# Tuning a minibinder against a type I restriction endonuclease

The target comes from a bacterial type I restriction endonuclease, an enzyme that cuts foreign DNA. Its binding site combines an exposed β-strand, a neighbouring helix and the surrounding loops.

Target sequence: MPLLNERDVETRIEEQLKNLEWIDNPSLPNRNVYKQNPKTEKQRKALGSKRPDYTLYRDNSDDPLIVIEAKRPNTNLSQALEQGNNYAKAINAPIVIATDGIFAKTFHTKIAETTFS

Starting binder, 69 residues: MSNVVDAEVLPPEEQRRELGGRPEVPDDDYVFVRLRRRDRPPGDAPFYFLIPRRQADRILAELREALAR

The binder's third strand pairs with the target strand around Ala104 and Thr106, and its second helix lies against target His108. All structures here, and all verdicts on binding, are computed rather than measured. Each mutant is compared with the parent, the best design so far.

## R69Y

Binder Arg69, the last residue, forms a salt bridge with target Asp59. How should R69Y rank against the parent?

Prediction: Level with it. Tyrosine finds no lasting partner, so this terminal salt bridge seems dispensable.

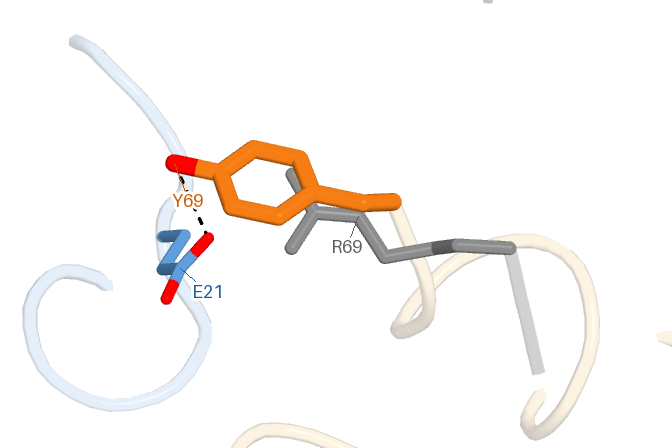
R69Y near target Glu21, with the old binder laid onto the new pose; old side chains are gray, new ones orange and target residues blue. Throughout, dashed lines are the polar contacts of just the one model drawn; the text counts only contacts that most of the models share.

## R58P

Binder Arg58, in the second helix, rests against target His108 and Ile111. What effect is expected from R58P?

Prediction: Essentially none. Proline keeps only the Ile111 contact. Although it usually strains helices, it appears tolerated here.

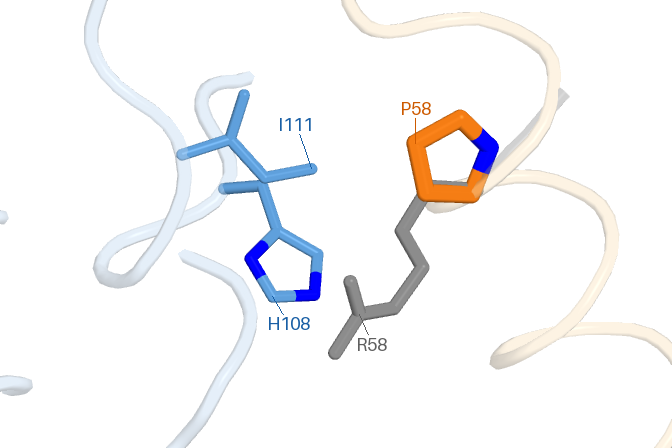
R58P with target His108 and Ile111.

## Y48F

Binder Tyr48, in the third strand, lies against target Phe103 and makes backbone hydrogen bonds with Ile102 and Ala104. Does Y48F favour or disfavour binding?

Prediction: Neither. Phenylalanine preserves these contacts, suggesting that the hydroxyl adds little.

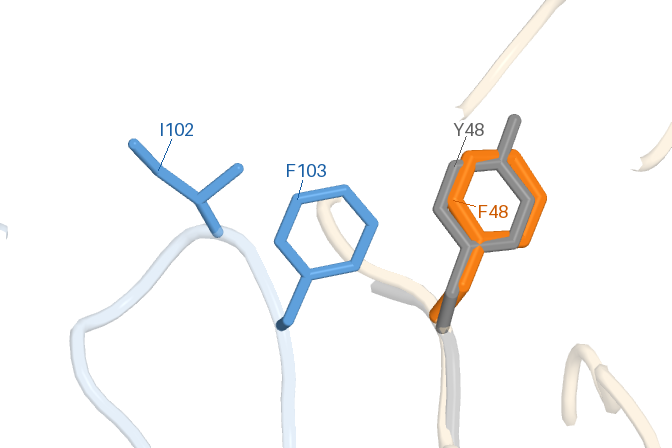
Y48F with target Ile102 and Phe103.

## R58N

Binder Arg58 contacts target His108 and Ile111. Is binding tighter or looser after R58N?

Prediction: Neither, really. Asparagine, like proline, retains only Ile111, so this position probably needs neither length nor charge.

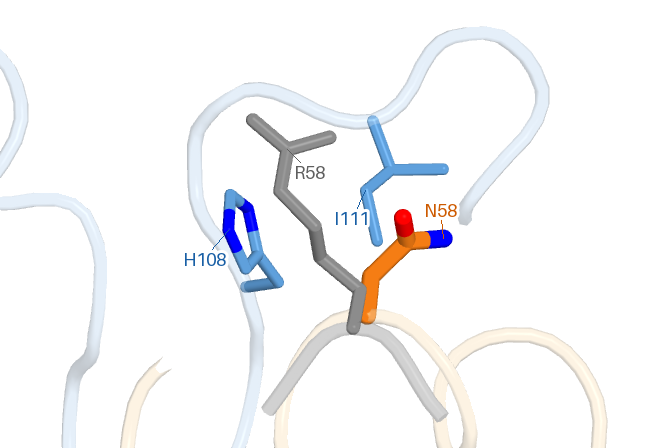
R58N with target His108 and Ile111.

## R36Y/F47K/R69I

Binder Arg36 grazes target Leu20, Phe47 sits against target Gln16, Thr99 and Gly101, and Arg69 pairs with target Asp59. Would R36Y/F47K/R69I destabilise the complex?

Prediction: Yes, probably severely. The mutant has no reliable modelled position on the target. Replacing an interface ring with charged lysine is a plausible cause, but the substitutions cannot be separated.

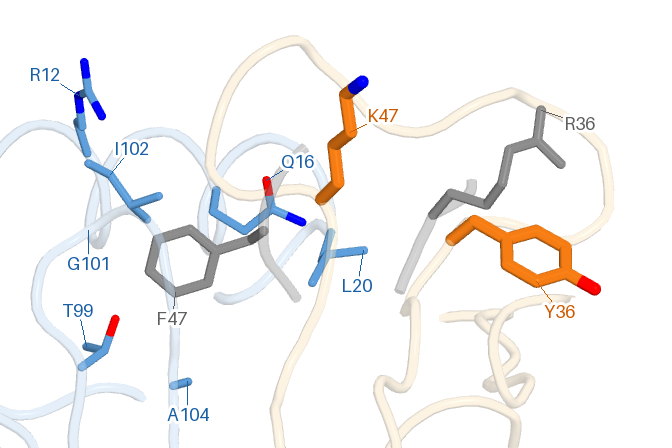
F47K and R36Y with nearby target residues, including Gln16, Leu20, Thr99 and Gly101.

## S2F

Binder Ser2, in the opening loop, makes no consistent contact with the target. Would S2F make the binder better?

Prediction: Probably not; it looks worse. The mutant's placement becomes uncertain, and the contacts do not explain why.

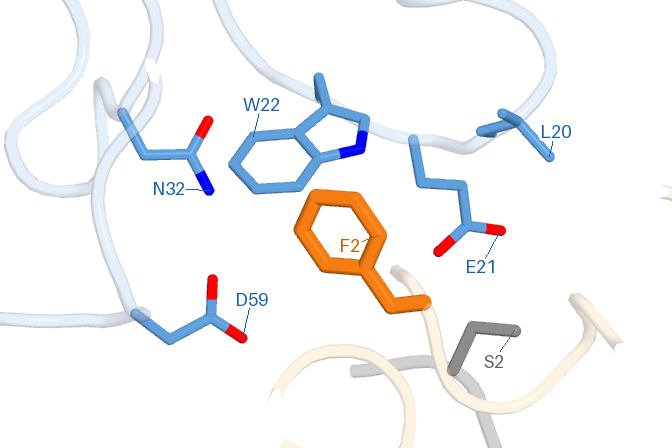
S2F laid onto the earlier design's pose, near target Leu20, Glu21, Trp22, Asn32 and Asp59.

## F49L

Binder Phe49, in the third strand, presses against target Ile97 and Ala104. Where should F49L rank?

Prediction: Above the parent, which it replaces. Leucine only brushes Ala104. Elsewhere, binder Tyr30 and Pro46 gain hydrogen bonds to target Ser117 and Arg12, while binder Arg37 loses its salt bridge to target Glu21. A smaller hydrophobic side chain may let the paired strands settle more comfortably.

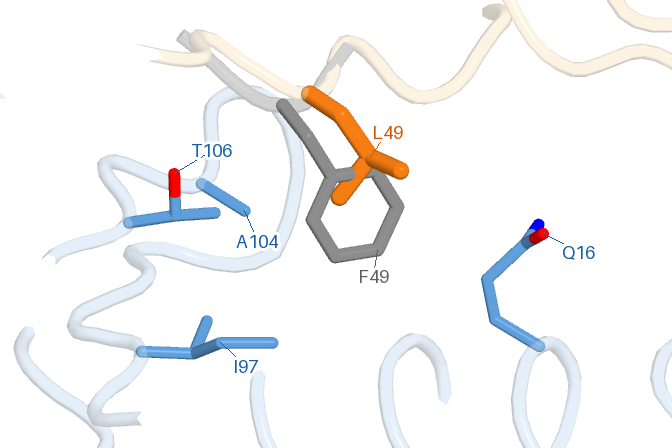
F49L with target Gln16, Ile97, Ala104 and Thr106.

## V4K

Binder Val4, in the opening loop, has no regular target partner. What should V4K do to binding?

Prediction: It is expected to enhance binding, and the mutant becomes the parent. Lysine has no partner either, but binder Met1 now reaches target Trp22 and Asp59, and binder Leu35 meets target Leu20. The benefit is presumably indirect, perhaps from a repositioned N-terminus.

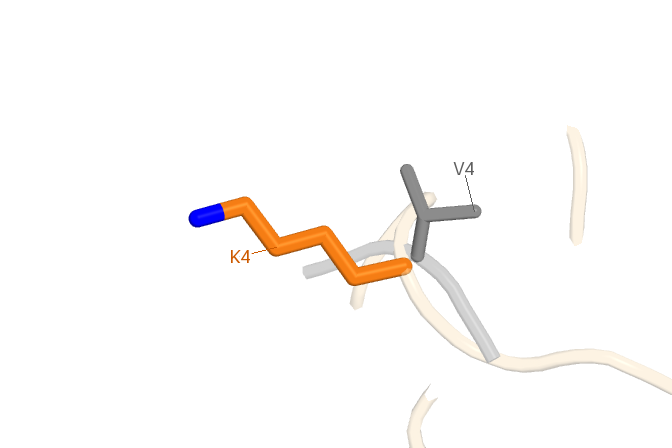
V4K, with the old binder laid onto the new pose and no target residue close enough to draw.

## I59M

Binder Ile59, in the second helix, nestles against target Thr106, Phe107 and His108. Is I59M favourable for binding?

Prediction: It disfavours binding. Methionine keeps those neighbours and adds target Ile95, while the binder's N-terminus loses contacts. Compact, branched isoleucine may fit better than a flexible chain with greater reach.

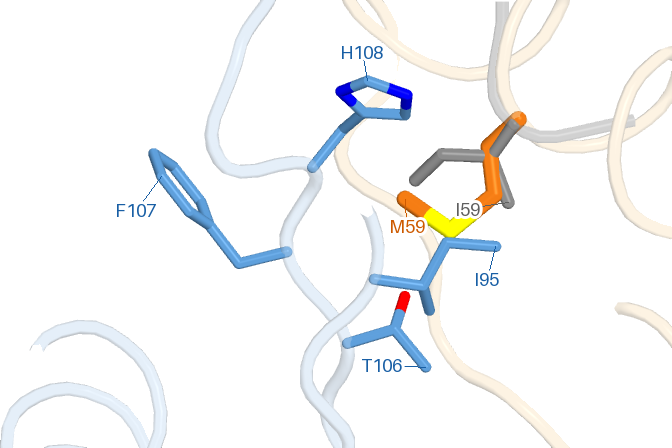
I59M with target Ile95, Thr106, Phe107 and His108.

## M1D/Y30S/E62Y

Binder Met1 contacts target Trp22 and Asp59, and Tyr30 skims target Lys105, Phe107 and Ser117. Binder Glu62 forms a salt bridge with target Arg58 and touches Pro94. Tighter or looser after M1D/Y30S/E62Y?

Prediction: Much looser. Asp1 and Ser30 hold no target contacts, while Tyr62 lies against target Pro94, Ile95 and His108 without the salt bridge. Any of these losses could contribute.

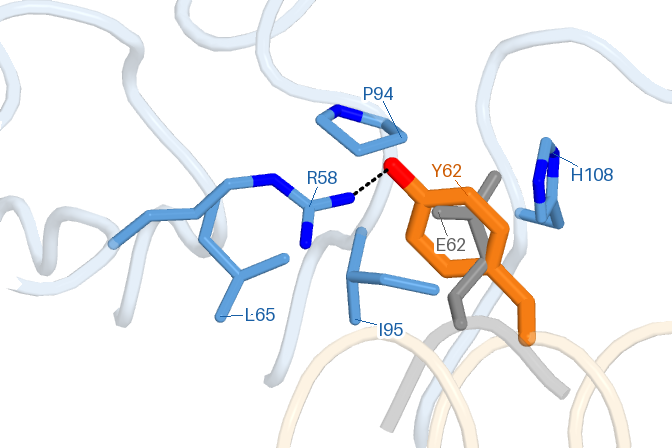
E62Y with target Arg58, Leu65, Pro94, Ile95 and His108.

## Y30V/R40N/A66F

All three binder residues make light contacts: Tyr30 with target Lys105, Phe107 and Ser117, Arg40 with target Asn19, and Ala66 with target Arg58 and Leu65. Would Y30V/R40N/A66F destabilise the complex?

Prediction: No, stability likely stays about the same, and the parent is kept. Val30 meets target Phe116, Phe66 reaches target Leu20 and Trp22, and Asn40 loses touch. Gains and losses may cancel.

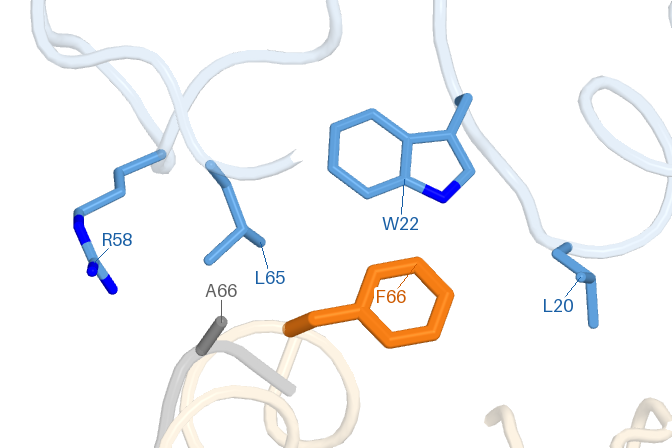
A66F with target Leu20, Trp22, Arg58 and Leu65.

## R22I/R37Y/Q55M

Binder Arg22 leans on target Phe103, and Arg37 contacts target Asn19 and again pairs with Glu21. Binder Gln55 touches target Phe107 and Ile111 and hydrogen-bonds to the His108 backbone. Would R22I/R37Y/Q55M improve the binder?

Prediction: Probably not; it looks far worse, with no dependable bound arrangement. The new side chains can supply neither that salt bridge nor that hydrogen bond, though no single substitution can be blamed.

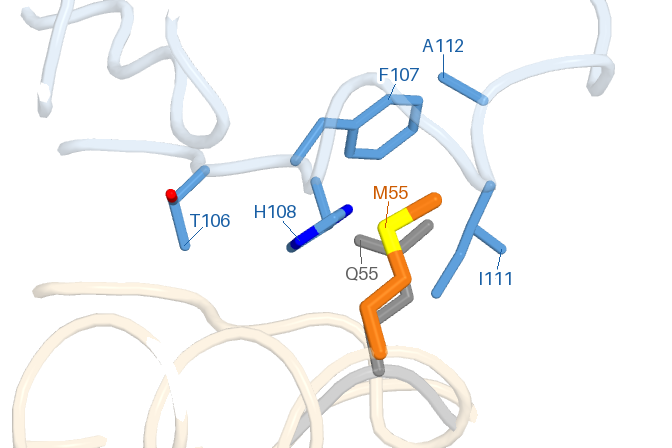
Q55M with target Thr106, Phe107, His108, Ile111 and Ala112.

## E18I/E24D/D39G

Binder Glu18, in the first helix, just reaches target Phe103, while loop residues Glu24 and Asp39 have no stable target partners. How should E18I/E24D/D39G rank?

Prediction: Above the parent, and all three substitutions carry forward. None makes lasting target contact, but binder Arg22 gains a hydrogen bond to target Asn74, and binder Arg37 and Arg40 bond to the target backbone at Leu20 and Asn19. Reduced negative charge or a freer loop might help these arginines engage.

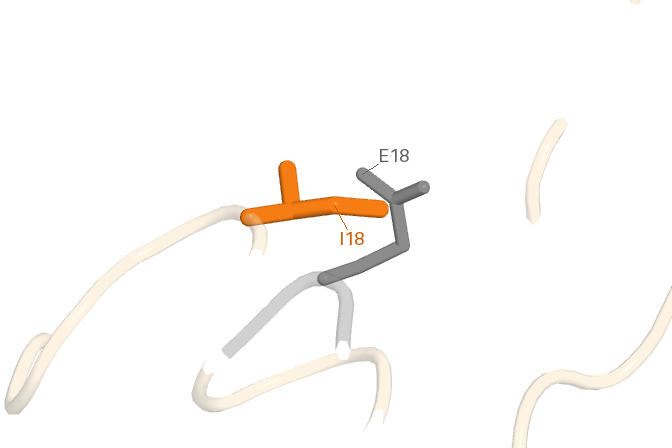
E18I, with no target residue close enough to draw.

## R37K

Binder Arg37, in the second strand, hydrogen-bonds to the backbone of target Leu20 and forms a salt bridge with Glu21. What effect is expected from R37K?

Prediction: Diminished binding. Lysine merely grazes target Asn19 and Glu21, and binder Arg40 loses its hydrogen bonds to Asn19. Charge alone seems insufficient; arginine's longer reach and branched tip probably bridge both partners.

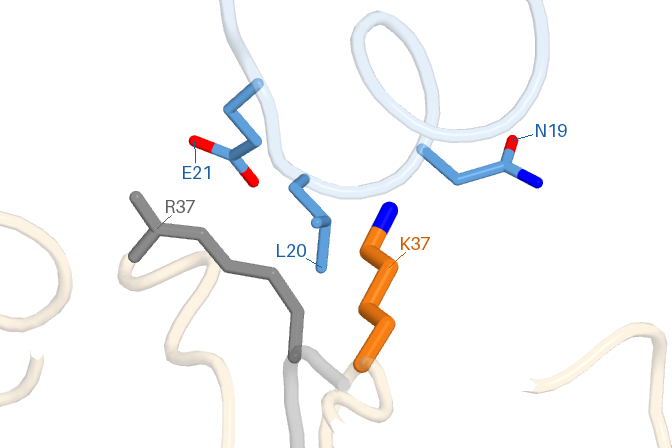
R37K with target Asn19, Leu20 and Glu21.

## R22M/F47N/A66P

Binder Arg22 engages target Asn74, Asp100 and Phe103. Binder Phe47 sits among target Gln16, Leu20, Ile97 and Ala104, and Ala66 brushes target Asp59 and Leu65. Does R22M/F47N/A66P favour binding?

Prediction: It strongly disfavours binding, and the modelled placement is unreliable. Losing a salt bridge, putting a polar group in a largely hydrophobic patch and adding proline to a helix could each be responsible.

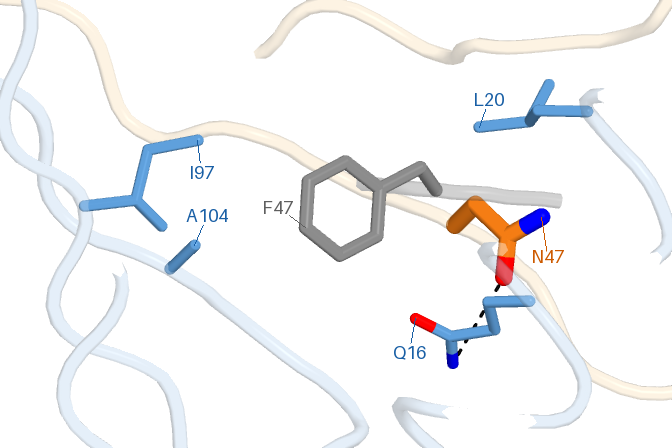
F47N with target Gln16, Leu20, Ile97 and Ala104.

## I51M

Binder Ile51, in the third strand, rests on target Thr106. Tighter or looser after I51M?

Prediction: Tighter, making this the new parent. Methionine keeps the Thr106 contact, and binder Tyr30 and Pro52 now meet target Phe107. An unbranched side chain may let this end of the strand sit closer.

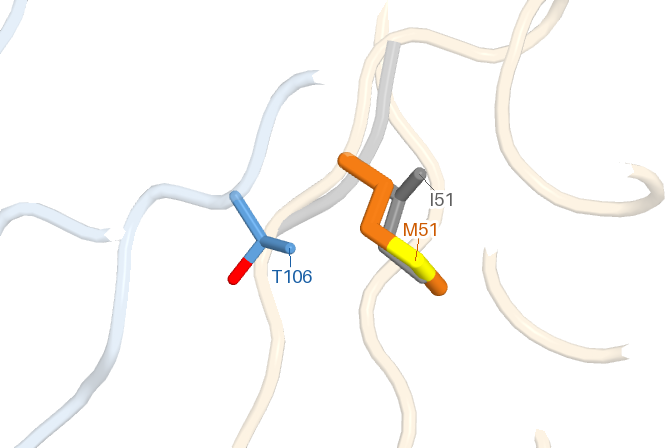
I51M with target Thr106.

## Y30M/E62L/L67I

Binder Tyr30 lies against target Phe107, and Leu67 against target Trp22. Binder Glu62 pairs with target Arg58, hydrogen-bonds to His108 and touches Pro94. Would Y30M/E62L/L67I destabilise the complex?

Prediction: Yes, it likely does. Met30 loses contact, Ile67 stays on Trp22, and Leu62 meets target Leu65, Pro94 and Ile95. This packing may not repay the lost polar bonds and ring contact, though the individual effects are unresolved.

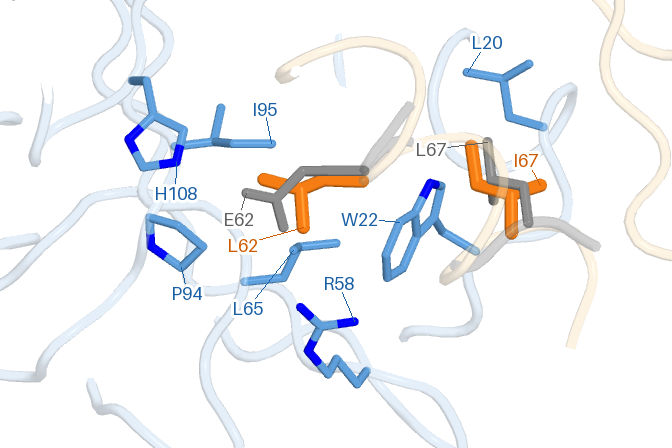
E62L and L67I with target Leu20, Trp22, Arg58, Leu65, Pro94, Ile95 and His108.

## The resulting design

The best design carries V4K/E18I/E24D/D39G/F49L/I51M. It is predicted to bind far better than the starting binder, with a confidently modelled interface.

Final sequence: MSNKVDAEVLPPEEQRRILGGRPDVPDDDYVFVRLRRRGRPPGDAPFYLLMPRRQADRILAELREALAR

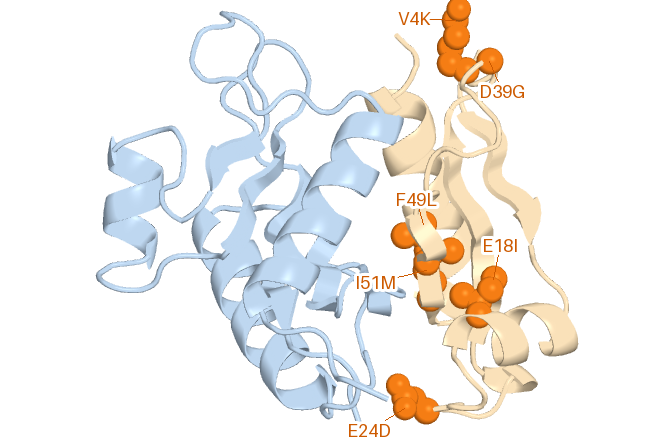
The whole final complex, with the target pale blue, the binder pale orange and side chains that differ from the start as orange spheres.

## What does this target want from a binder?

The predictions favour a strand whose backbone pairs with target Ala104 and Thr106 through binder positions 48 and 50. Either tyrosine or phenylalanine serves at 48, against target Phe103. Leucine is preferred to phenylalanine at 49, and methionine to isoleucine at 51. On the second helix, isoleucine suits position 59 better than methionine, while position 58 is tolerant.

Around this core, the models favour arginine at binder position 37, facing target Leu20 and Glu21. Binder Phe47 against the target helix, Arg22 beside target Asp100, and Gln55 and Glu62 bonding to target His108 also look worth keeping, although they change only in combination with other substitutions.

The predictions argue against lysine at 37 and phenylalanine at 2 and, less certainly, against polar residues at 47 or uncharged ones at 62. Extra contacts alone do not ensure better predicted binding, and residues without target partners of their own can still matter.